Biochemist: A valine on an exposed-looking, arginine-rich stretch catches my eye in this target, a DNA-binding protein. The binder is a 94-residue minibinder.

Target: MTKAELVTAIAEKAGLNKAQAKDALEAFIESVTESLKTGQEVRLVGFGSFVPVNRAAGTARNPRTGETVSRPASKTARFRVGEGLKGSLN

Starting binder: SRQERLYYVIVEAWDILEDLVDEAADGEEVDVSEHVEFFRENGISEEDIERLRSALEAIRAGRAASPREVEEELLDLFSESVYRHFDEEEAAAQ

Here is the predicted structure of the unmutated complex.
Amino acid sequence: MTKAELVTAIAEKAGLNKAQAKDALEAFIESVTESLKTGQEVRLVGFGSFVPVNRAAGTARNPRTGETVSRPASKTARFRVGEGLKGSLN
Amino acid sequence: SRQERLYYVIVEAWDILEDLVDEAADGEEVDVSEHVEFFRENGISEEDIERLRSALEAIRAGRAASPREVEEELLDLFSESVYRHFDEEEAAAQ
Repeated sequence: MTKAELVTAIAEKAGLNKAQAKDALEAFIESVTESLKTGQEVRLVGFGSFVPVNRAAGTARNPRTGETVSRPASKTARFRVGEGLKGSLN
Repeated sequence: SRQERLYYVIVEAWDILEDLVDEAADGEEVDVSEHVEFFRENGISEEDIERLRSALEAIRAGRAASPREVEEELLDLFSESVYRHFDEEEAAAQ
């Protein structure tokens, strides 16, 4: 499912025109992004949560040769499936 | 290049391991199935994949003393296998 297809589905389910549905979806994405930037979850009860993840800097070493790879600190996110969504998927 | 491919594989494996360990430590059932092909393609043995599954279950069950130390041990094991895999490919190409 593409973004455009999702916009169409939202418009139909919510009784919105496509422009309104697109604006709503973009506002949702922006709101989730800003929350994650501040280290805050977005919790959708009955569905799931968008969870901020901080990855620490460090190194991985080949114990045989001492060759190393360094990973810089970074931020990412994950989705944690809620019980309601798990039930709906079987 | 070899170094760029190696960097990508090691960091991706590290990111995967960290995510799985964090999920298990949160008490979630963890399914490694979506990562198995990536591991196999990059030199991780079936034995080590099963070691990962066992470690994740131990963490989820609260039987692991330190999930972070388990993650570090798995990263060392997987990194060694990835480095060996890349060295073997390079040697076979000569």

Structural biologist: All structures and binding effects here are computed, not measured. Each mutant is compared with the template, meaning the best design so far. The starting template has no reliable placement on the target, so its contacts are unknown.

Biochemist: Would W14L in helix 1 and Y83F in helix 4 be worth keeping together?

Structural biologist: Not especially; predicted binding barely changes, and the template stays. Binder Leu14 rests against target Arg71, and binder Phe83 against target Ala60, Arg61, Asn62 and Val69. This mutant alone cannot separate their effects.

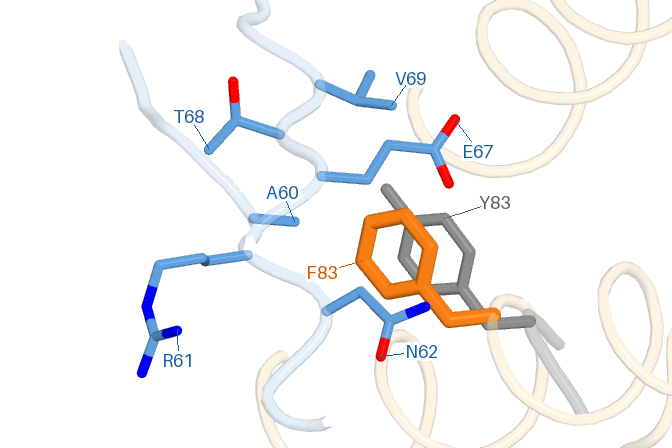
Y83F near target Ala60, Arg61, Asn62 and Val69, with the old side chain gray, the new one orange and target residues blue. Dashes in these pictures mark polar contacts in a single prediction; the text goes by what most predictions agree on, which may be fewer bonds.

Biochemist: Where does R2G in helix 1, with E80K and R84F in helix 4, land relative to the template?

Structural biologist: Below it in predicted binding. No clear docking arrangement emerges, so contacts cannot explain the drop.

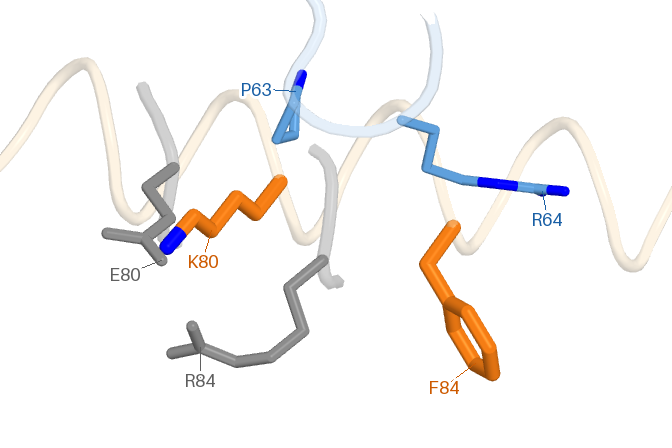
E80K and R84F near target Pro63 and Arg64.

Biochemist: Suppose I order D19Y in helix 1, with D76L and Y83I in helix 4. Better or worse?

Structural biologist: Worse, the prediction says, and the placement stays uncertain. Removing acids may reduce attraction to the target's arginines.

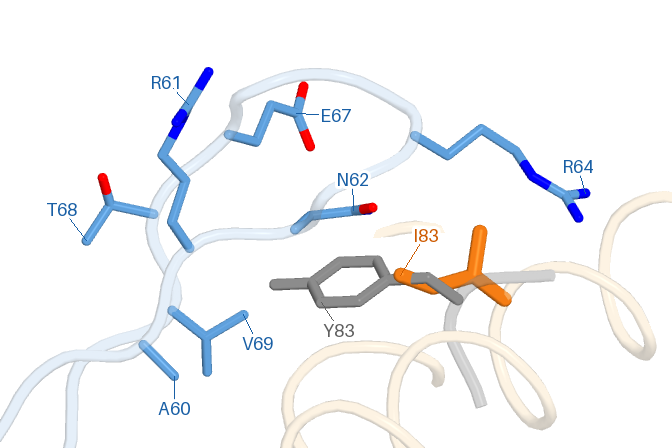
Y83I near target Ala60, Asn62 and Val69.

Biochemist: Are D19I and D22G, both in helix 1, worth adopting?

Structural biologist: No, predicted binding declines, again without a dependable complex. Lost negative charge could matter, as could glycine's tendency to loosen helices.

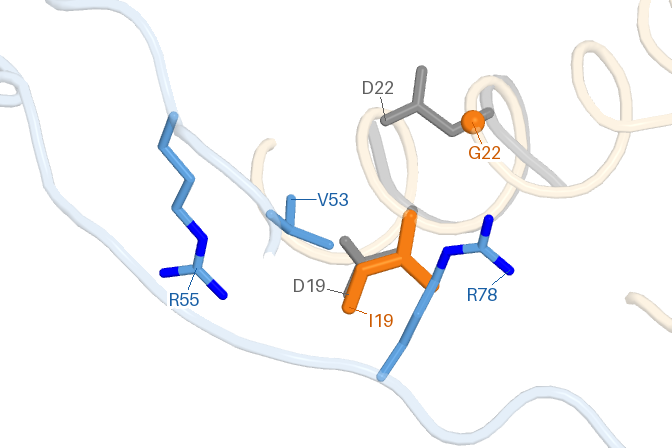
D19I and D22G near target Val53, Arg55 and Arg78.

Biochemist: Where does E28H in a loop, with S79P in helix 4, fall?

Structural biologist: Below the template, as modelled. There are no trustworthy contacts to inspect, though proline may disrupt the helix.

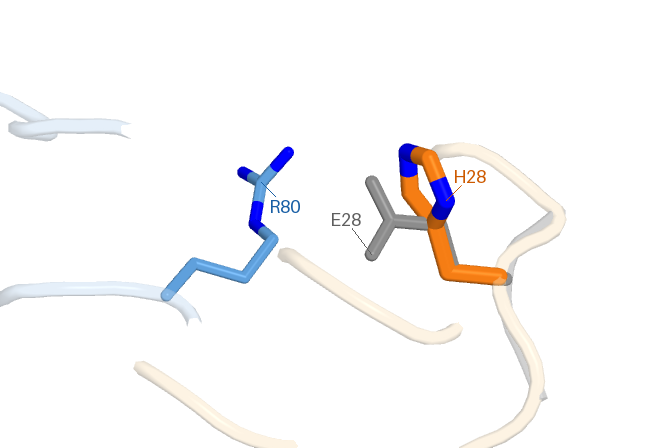
E28H near target Arg80, with the old binder laid onto the new pose.

Biochemist: If I order Y83F alone, should I expect better or worse binding?

Structural biologist: Better; predicted binding improves, and this becomes the template. Binder Phe83 nestles against target Ala60, Arg61, Asn62 and Val69. Only a hydroxyl is removed, so this patch probably prefers a wholly nonpolar ring. The comparison also suggests that W14L cancels this gain in the first mutant.

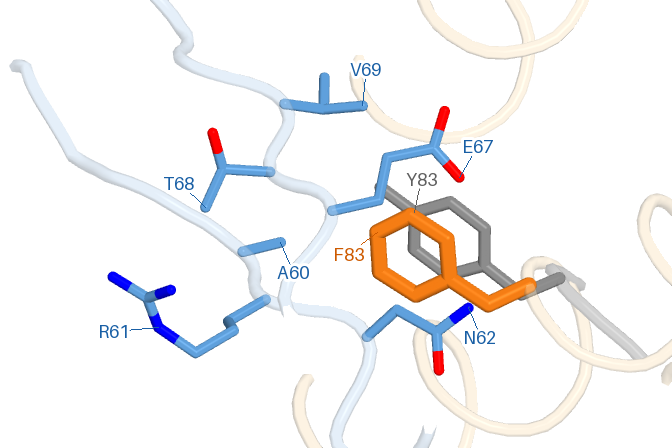
Y83F near target Ala60, Arg61, Asn62 and Val69.

Biochemist: Would I10Y and D15W in helix 1 be worth keeping?

Structural biologist: Binder Ile10 touches target Val69, and binder Asp15 forms salt bridges with target Arg55 and Arg71. No, predicted binding declines sharply, and the binder loses its defined placement. Crowding by the larger rings and loss of the acid are both plausible causes.

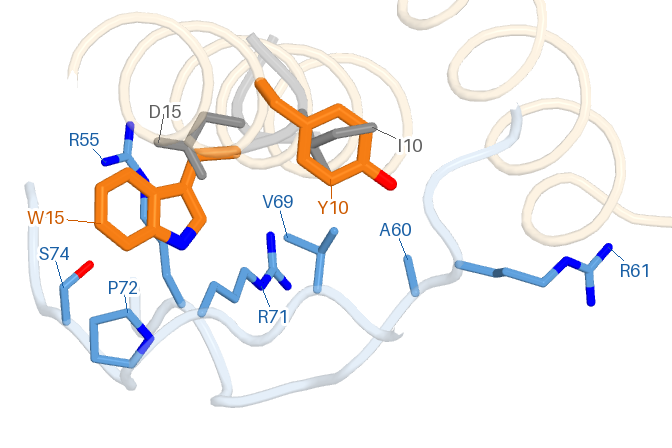
D15W and I10Y near target Arg55, Val69 and Arg71.

Biochemist: Where does the helix 1 combination L6Y, D15W and E18S land?

Structural biologist: Binder Leu6 lies against target Glu67 and Val69, while binder Asp15 and Glu18 pair with target Arg55 and Arg71. The mutant is predicted far below the template, with no settled docking. D15W is common to this setback and the previous one, but is never tested alone.

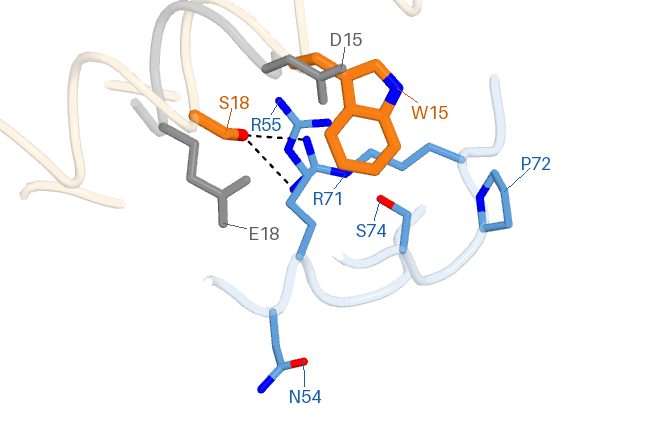
D15W and E18S near target Arg55 and Arg71.

Biochemist: I'm considering ordering W14L with D87T in helix 4. Better or worse?

Structural biologist: Binder Trp14 covers target Gly58, Thr59 and Arg71. Binder Asp87 hydrogen-bonds to target Asn62 and pairs with target Arg64. Predicted binding is much worse, and the placement becomes unclear. The mutant may be giving up anchors on both helices.

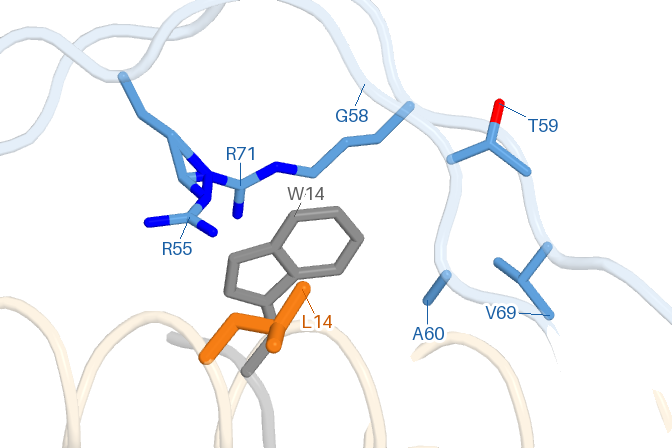
W14L near target Gly58, Thr59 and Arg71.

Biochemist: Is I10P with F83H worth adopting?

Structural biologist: Binder Ile10 and Phe83 both meet target Val69. No, computed binding falls steeply, leaving no credible arrangement. Proline may distort helix 1, and histidine may be too polar for the phenylalanine's patch.

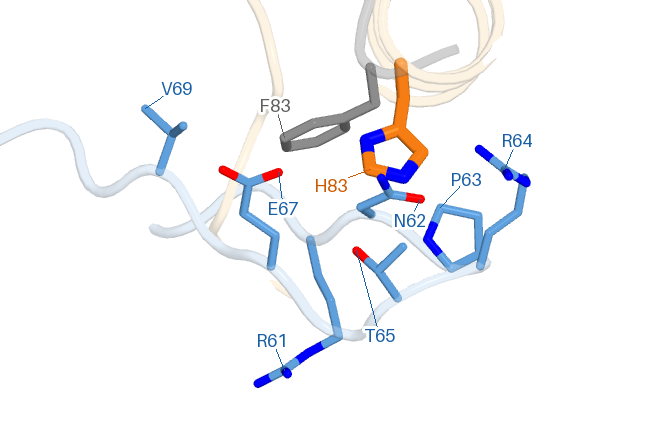
F83H near target Arg61, Asn62 and Val69, with the mutant laid onto the template's pose.

Biochemist: How does E18Y with F83T stand against the template?

Structural biologist: Binder Glu18 bridges target Arg55 and Arg71, and binder Phe83 occupies the patch around target Ala60. The prediction puts this far below, without a reliable complex. Threonine probably cannot fill the ring's space, though the lost acid may contribute.

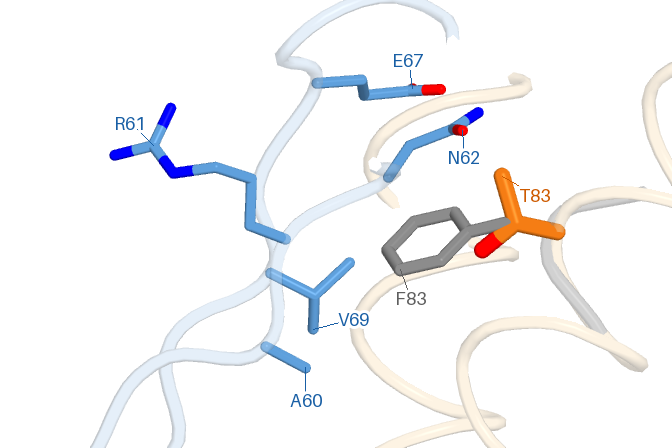
F83T near target Ala60, Asn62 and Val69, with the mutant laid onto the template's pose.

Biochemist: Would ordering E18Q, D26E and E69K get me better or worse binding?

Structural biologist: Binder Glu18 has those same bridges, and Asp26, also in helix 1, pairs with target Arg78 and Arg80. Binder Glu69 in helix 4 makes no lasting contact. Predicted binding is much better, and all three substitutions enter the template.

Binder Gln18 hydrogen-bonds to target Arg55, Arg71 and the backbone of Asn54. Binder Glu26 keeps its salt bridges, and Lys69 still has no steady partner. Binder Glu28 now touches target Arg80, and binder Arg84 meets target Arg64. Unlike a carboxylate, glutamine's amide can donate hydrogen bonds as well as accept them, which may help, but no single substitution can take the credit.

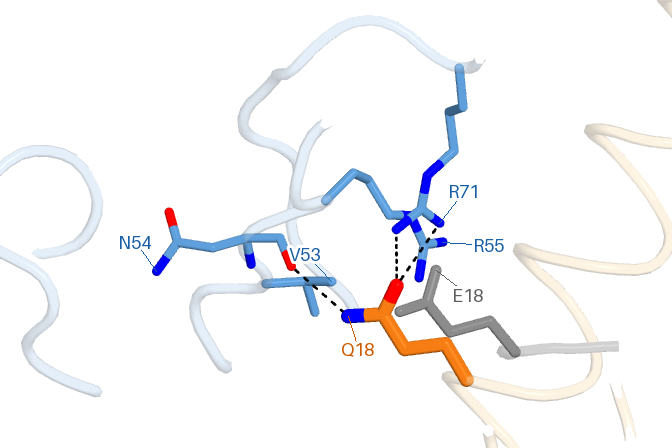
E18Q near target Asn54, Arg55 and Arg71.

Biochemist: Would D87I be worth keeping?

Structural biologist: Binder Asp87 engages target Asn62 and Arg64, although it sits near the like charge of target Glu67. No, predicted binding declines. Isoleucine only grazes target Asn62, and binder Arg2, Leu6 and Phe83 lose contact with target Glu67, Val69 and Ala60, respectively. The aspartate's polar bonds seem to steady this end of the interface.

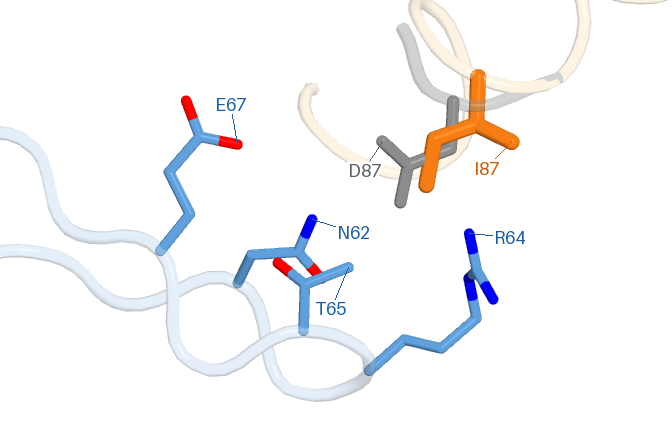
D87I near target Asn62, Arg64 and Glu67.

Biochemist: Where does D22E, with L56V in helix 3, land?

Structural biologist: Binder Asp22 just brushes target Arg78, and binder Leu56 has no persistent target contact. This lands above the template in predicted binding, so both substitutions carry forward. Binder Glu22 forms a salt bridge with target Arg78, plausibly through its longer reach. Binder Asp19 and Glu23 also gain contacts with that arginine, while binder Glu26 loses its bridges. Binder Val56 stays off the interface, but an indirect contribution is possible.

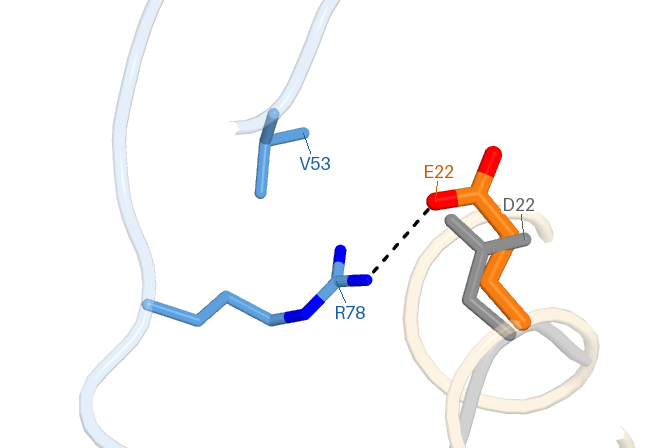
D22E near target Val53 and Arg78.

Biochemist: I'm weighing an order for F83D. Better or worse?

Structural biologist: Binder Phe83 sits against target Ala60, Arg61, Asn62 and Val69. Much worse; modelled binding drops heavily. The aspartate hydrogen-bonds to target Asn62 and pairs with target Arg64, but most of the ring's packing disappears. Binder Trp14 and Leu75 pick up target Ala60, while binder Arg2, Leu6 and Arg84 lose contacts. A new salt bridge apparently cannot replace the ring's nonpolar surface.

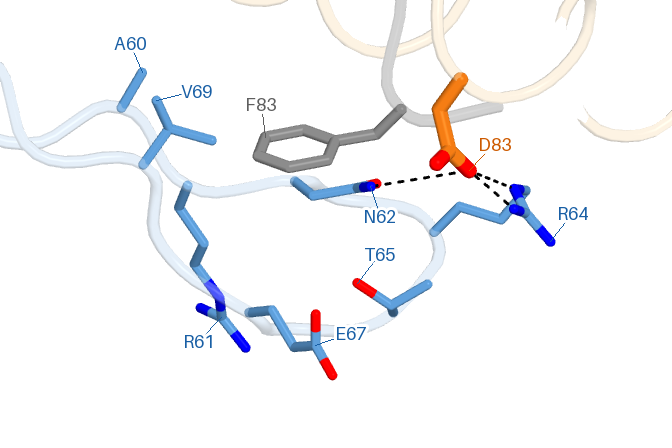
F83D near target Ala60, Asn62, Arg64 and Val69.

Biochemist: Are R2H, Y7W and D15K in helix 1 worth adopting?

Structural biologist: Binder Arg2 pairs with target Glu67, binder Tyr7 touches target Val69, and binder Asp15 bridges target Arg55 and Arg71. No, predicted binding declines severely, with no convincing placement. Those arginines probably repel lysine, though the other substitutions may also hurt.

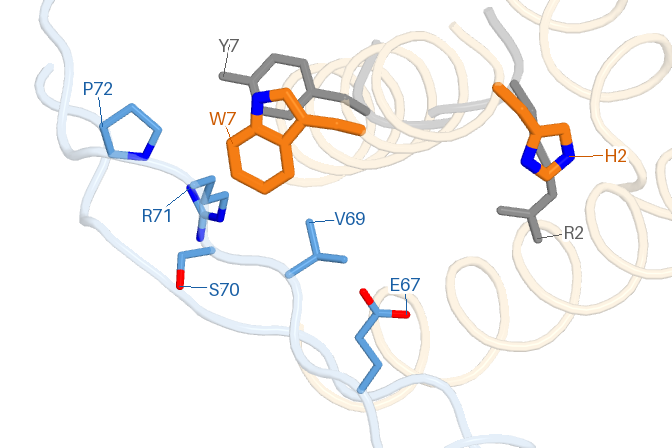
Y7W and R2H near target Glu67, Val69 and Arg71.

Biochemist: Where do V11N, W14F and Q18E, all in helix 1, put us?

Structural biologist: Binder Val11, Trp14 and Gln18 converge on target Arg71, with the tryptophan also covering target Gly58 and Thr59. Far below the template, by prediction. Binder Asn11 still touches that arginine, and binder Phe14 meets it and target Ala60 but leaves Gly58 and Thr59. Binder Glu18 bridges to target Arg71 without the glutamine's bonds to Asn54 and Arg55, and binder Glu23 loses its bridge to target Arg80. Any of these losses could matter.

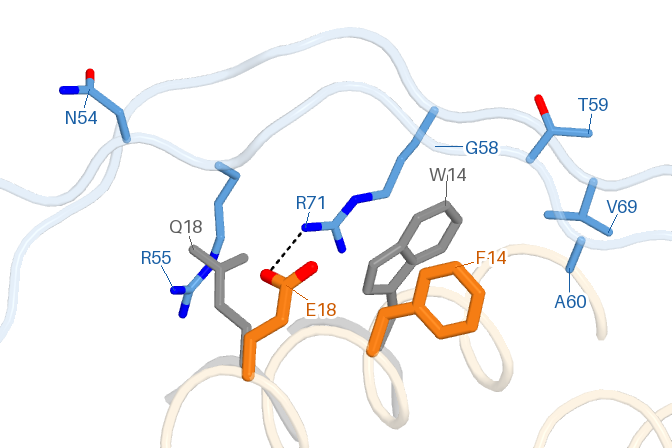
W14F and Q18E near target Asn54, Arg55, Ala60 and Arg71.

Biochemist: If I order V11N, W14L and D87E, is binding better or worse?

Structural biologist: Binder Val11 and Trp14 lean on target Arg71, and binder Asp87 holds target Asn62 and Arg64. Expected binding is much worse. Yet binder Glu87 keeps both partners, binder Asn11 adds hydrogen bonds to target Arg71 and the Ser70 backbone, and binder Glu80 gains a bridge to target Arg64. Binder Leu14 reaches only target Arg71, so lost tryptophan coverage is a likely, though unisolated, cause.

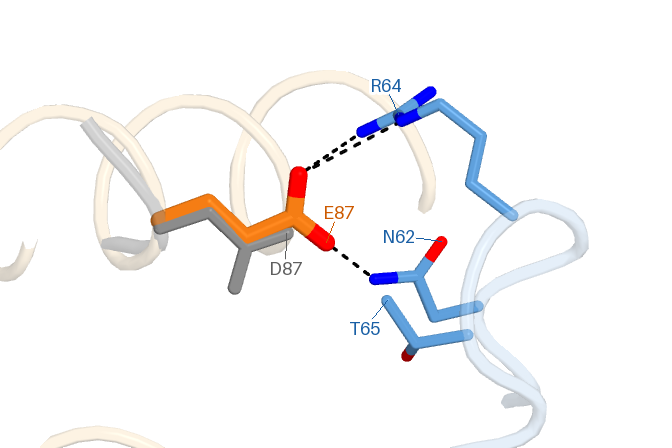
D87E near target Asn62 and Arg64, with the old binder laid onto the new pose.

Biochemist: Which design comes out best overall?

Structural biologist: The one carrying E18Q, D22E, D26E, L56V, E69K and Y83F. Its predicted binding is far better than the start's, and its interface is modelled with confidence.

Final binder: SRQERLYYVIVEAWDILQDLVEEAAEGEEVDVSEHVEFFRENGISEEDIERLRSAVEAIRAGRAASPRKVEEELLDLFSESVFRHFDEEEAAAQ

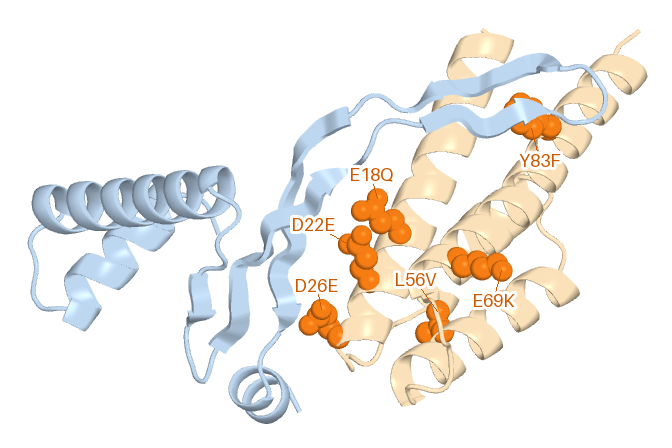
The final complex, with the target pale blue, the binder pale orange and side chains that differ from the start as orange spheres.

Biochemist: So what does this target want from a binder?

Structural biologist: The predictions favor nonpolar packing bordered by well-placed acids. The clearest evidence supports phenylalanine at binder position 83, against target Ala60 to Asn62 and Val69, and aspartate at binder 87, facing target Asn62 and Arg64. Tryptophan's broad ring appears to suit binder 14, over target Gly58, Thr59 and Arg71.

Combined substitutions and modelled contacts support the rest less directly. Binder 6, 7 and 10 supply hydrophobic surface around target Val69, and valine at 11 rests on target Arg71. Aspartate at binder 15 and glutamine at 18 engage target Arg55 and Arg71, while acids at binder 19, 22 and 23 gather around target Arg78.

The predictions argue against polar or smaller residues at binder 83, shrinking the tryptophan, prolines in the contacting helices, and replacing arginine-facing acids with hydrophobic or positive side chains. Extra salt bridges and hydrogen bonds do not appear to repay lost aromatic packing.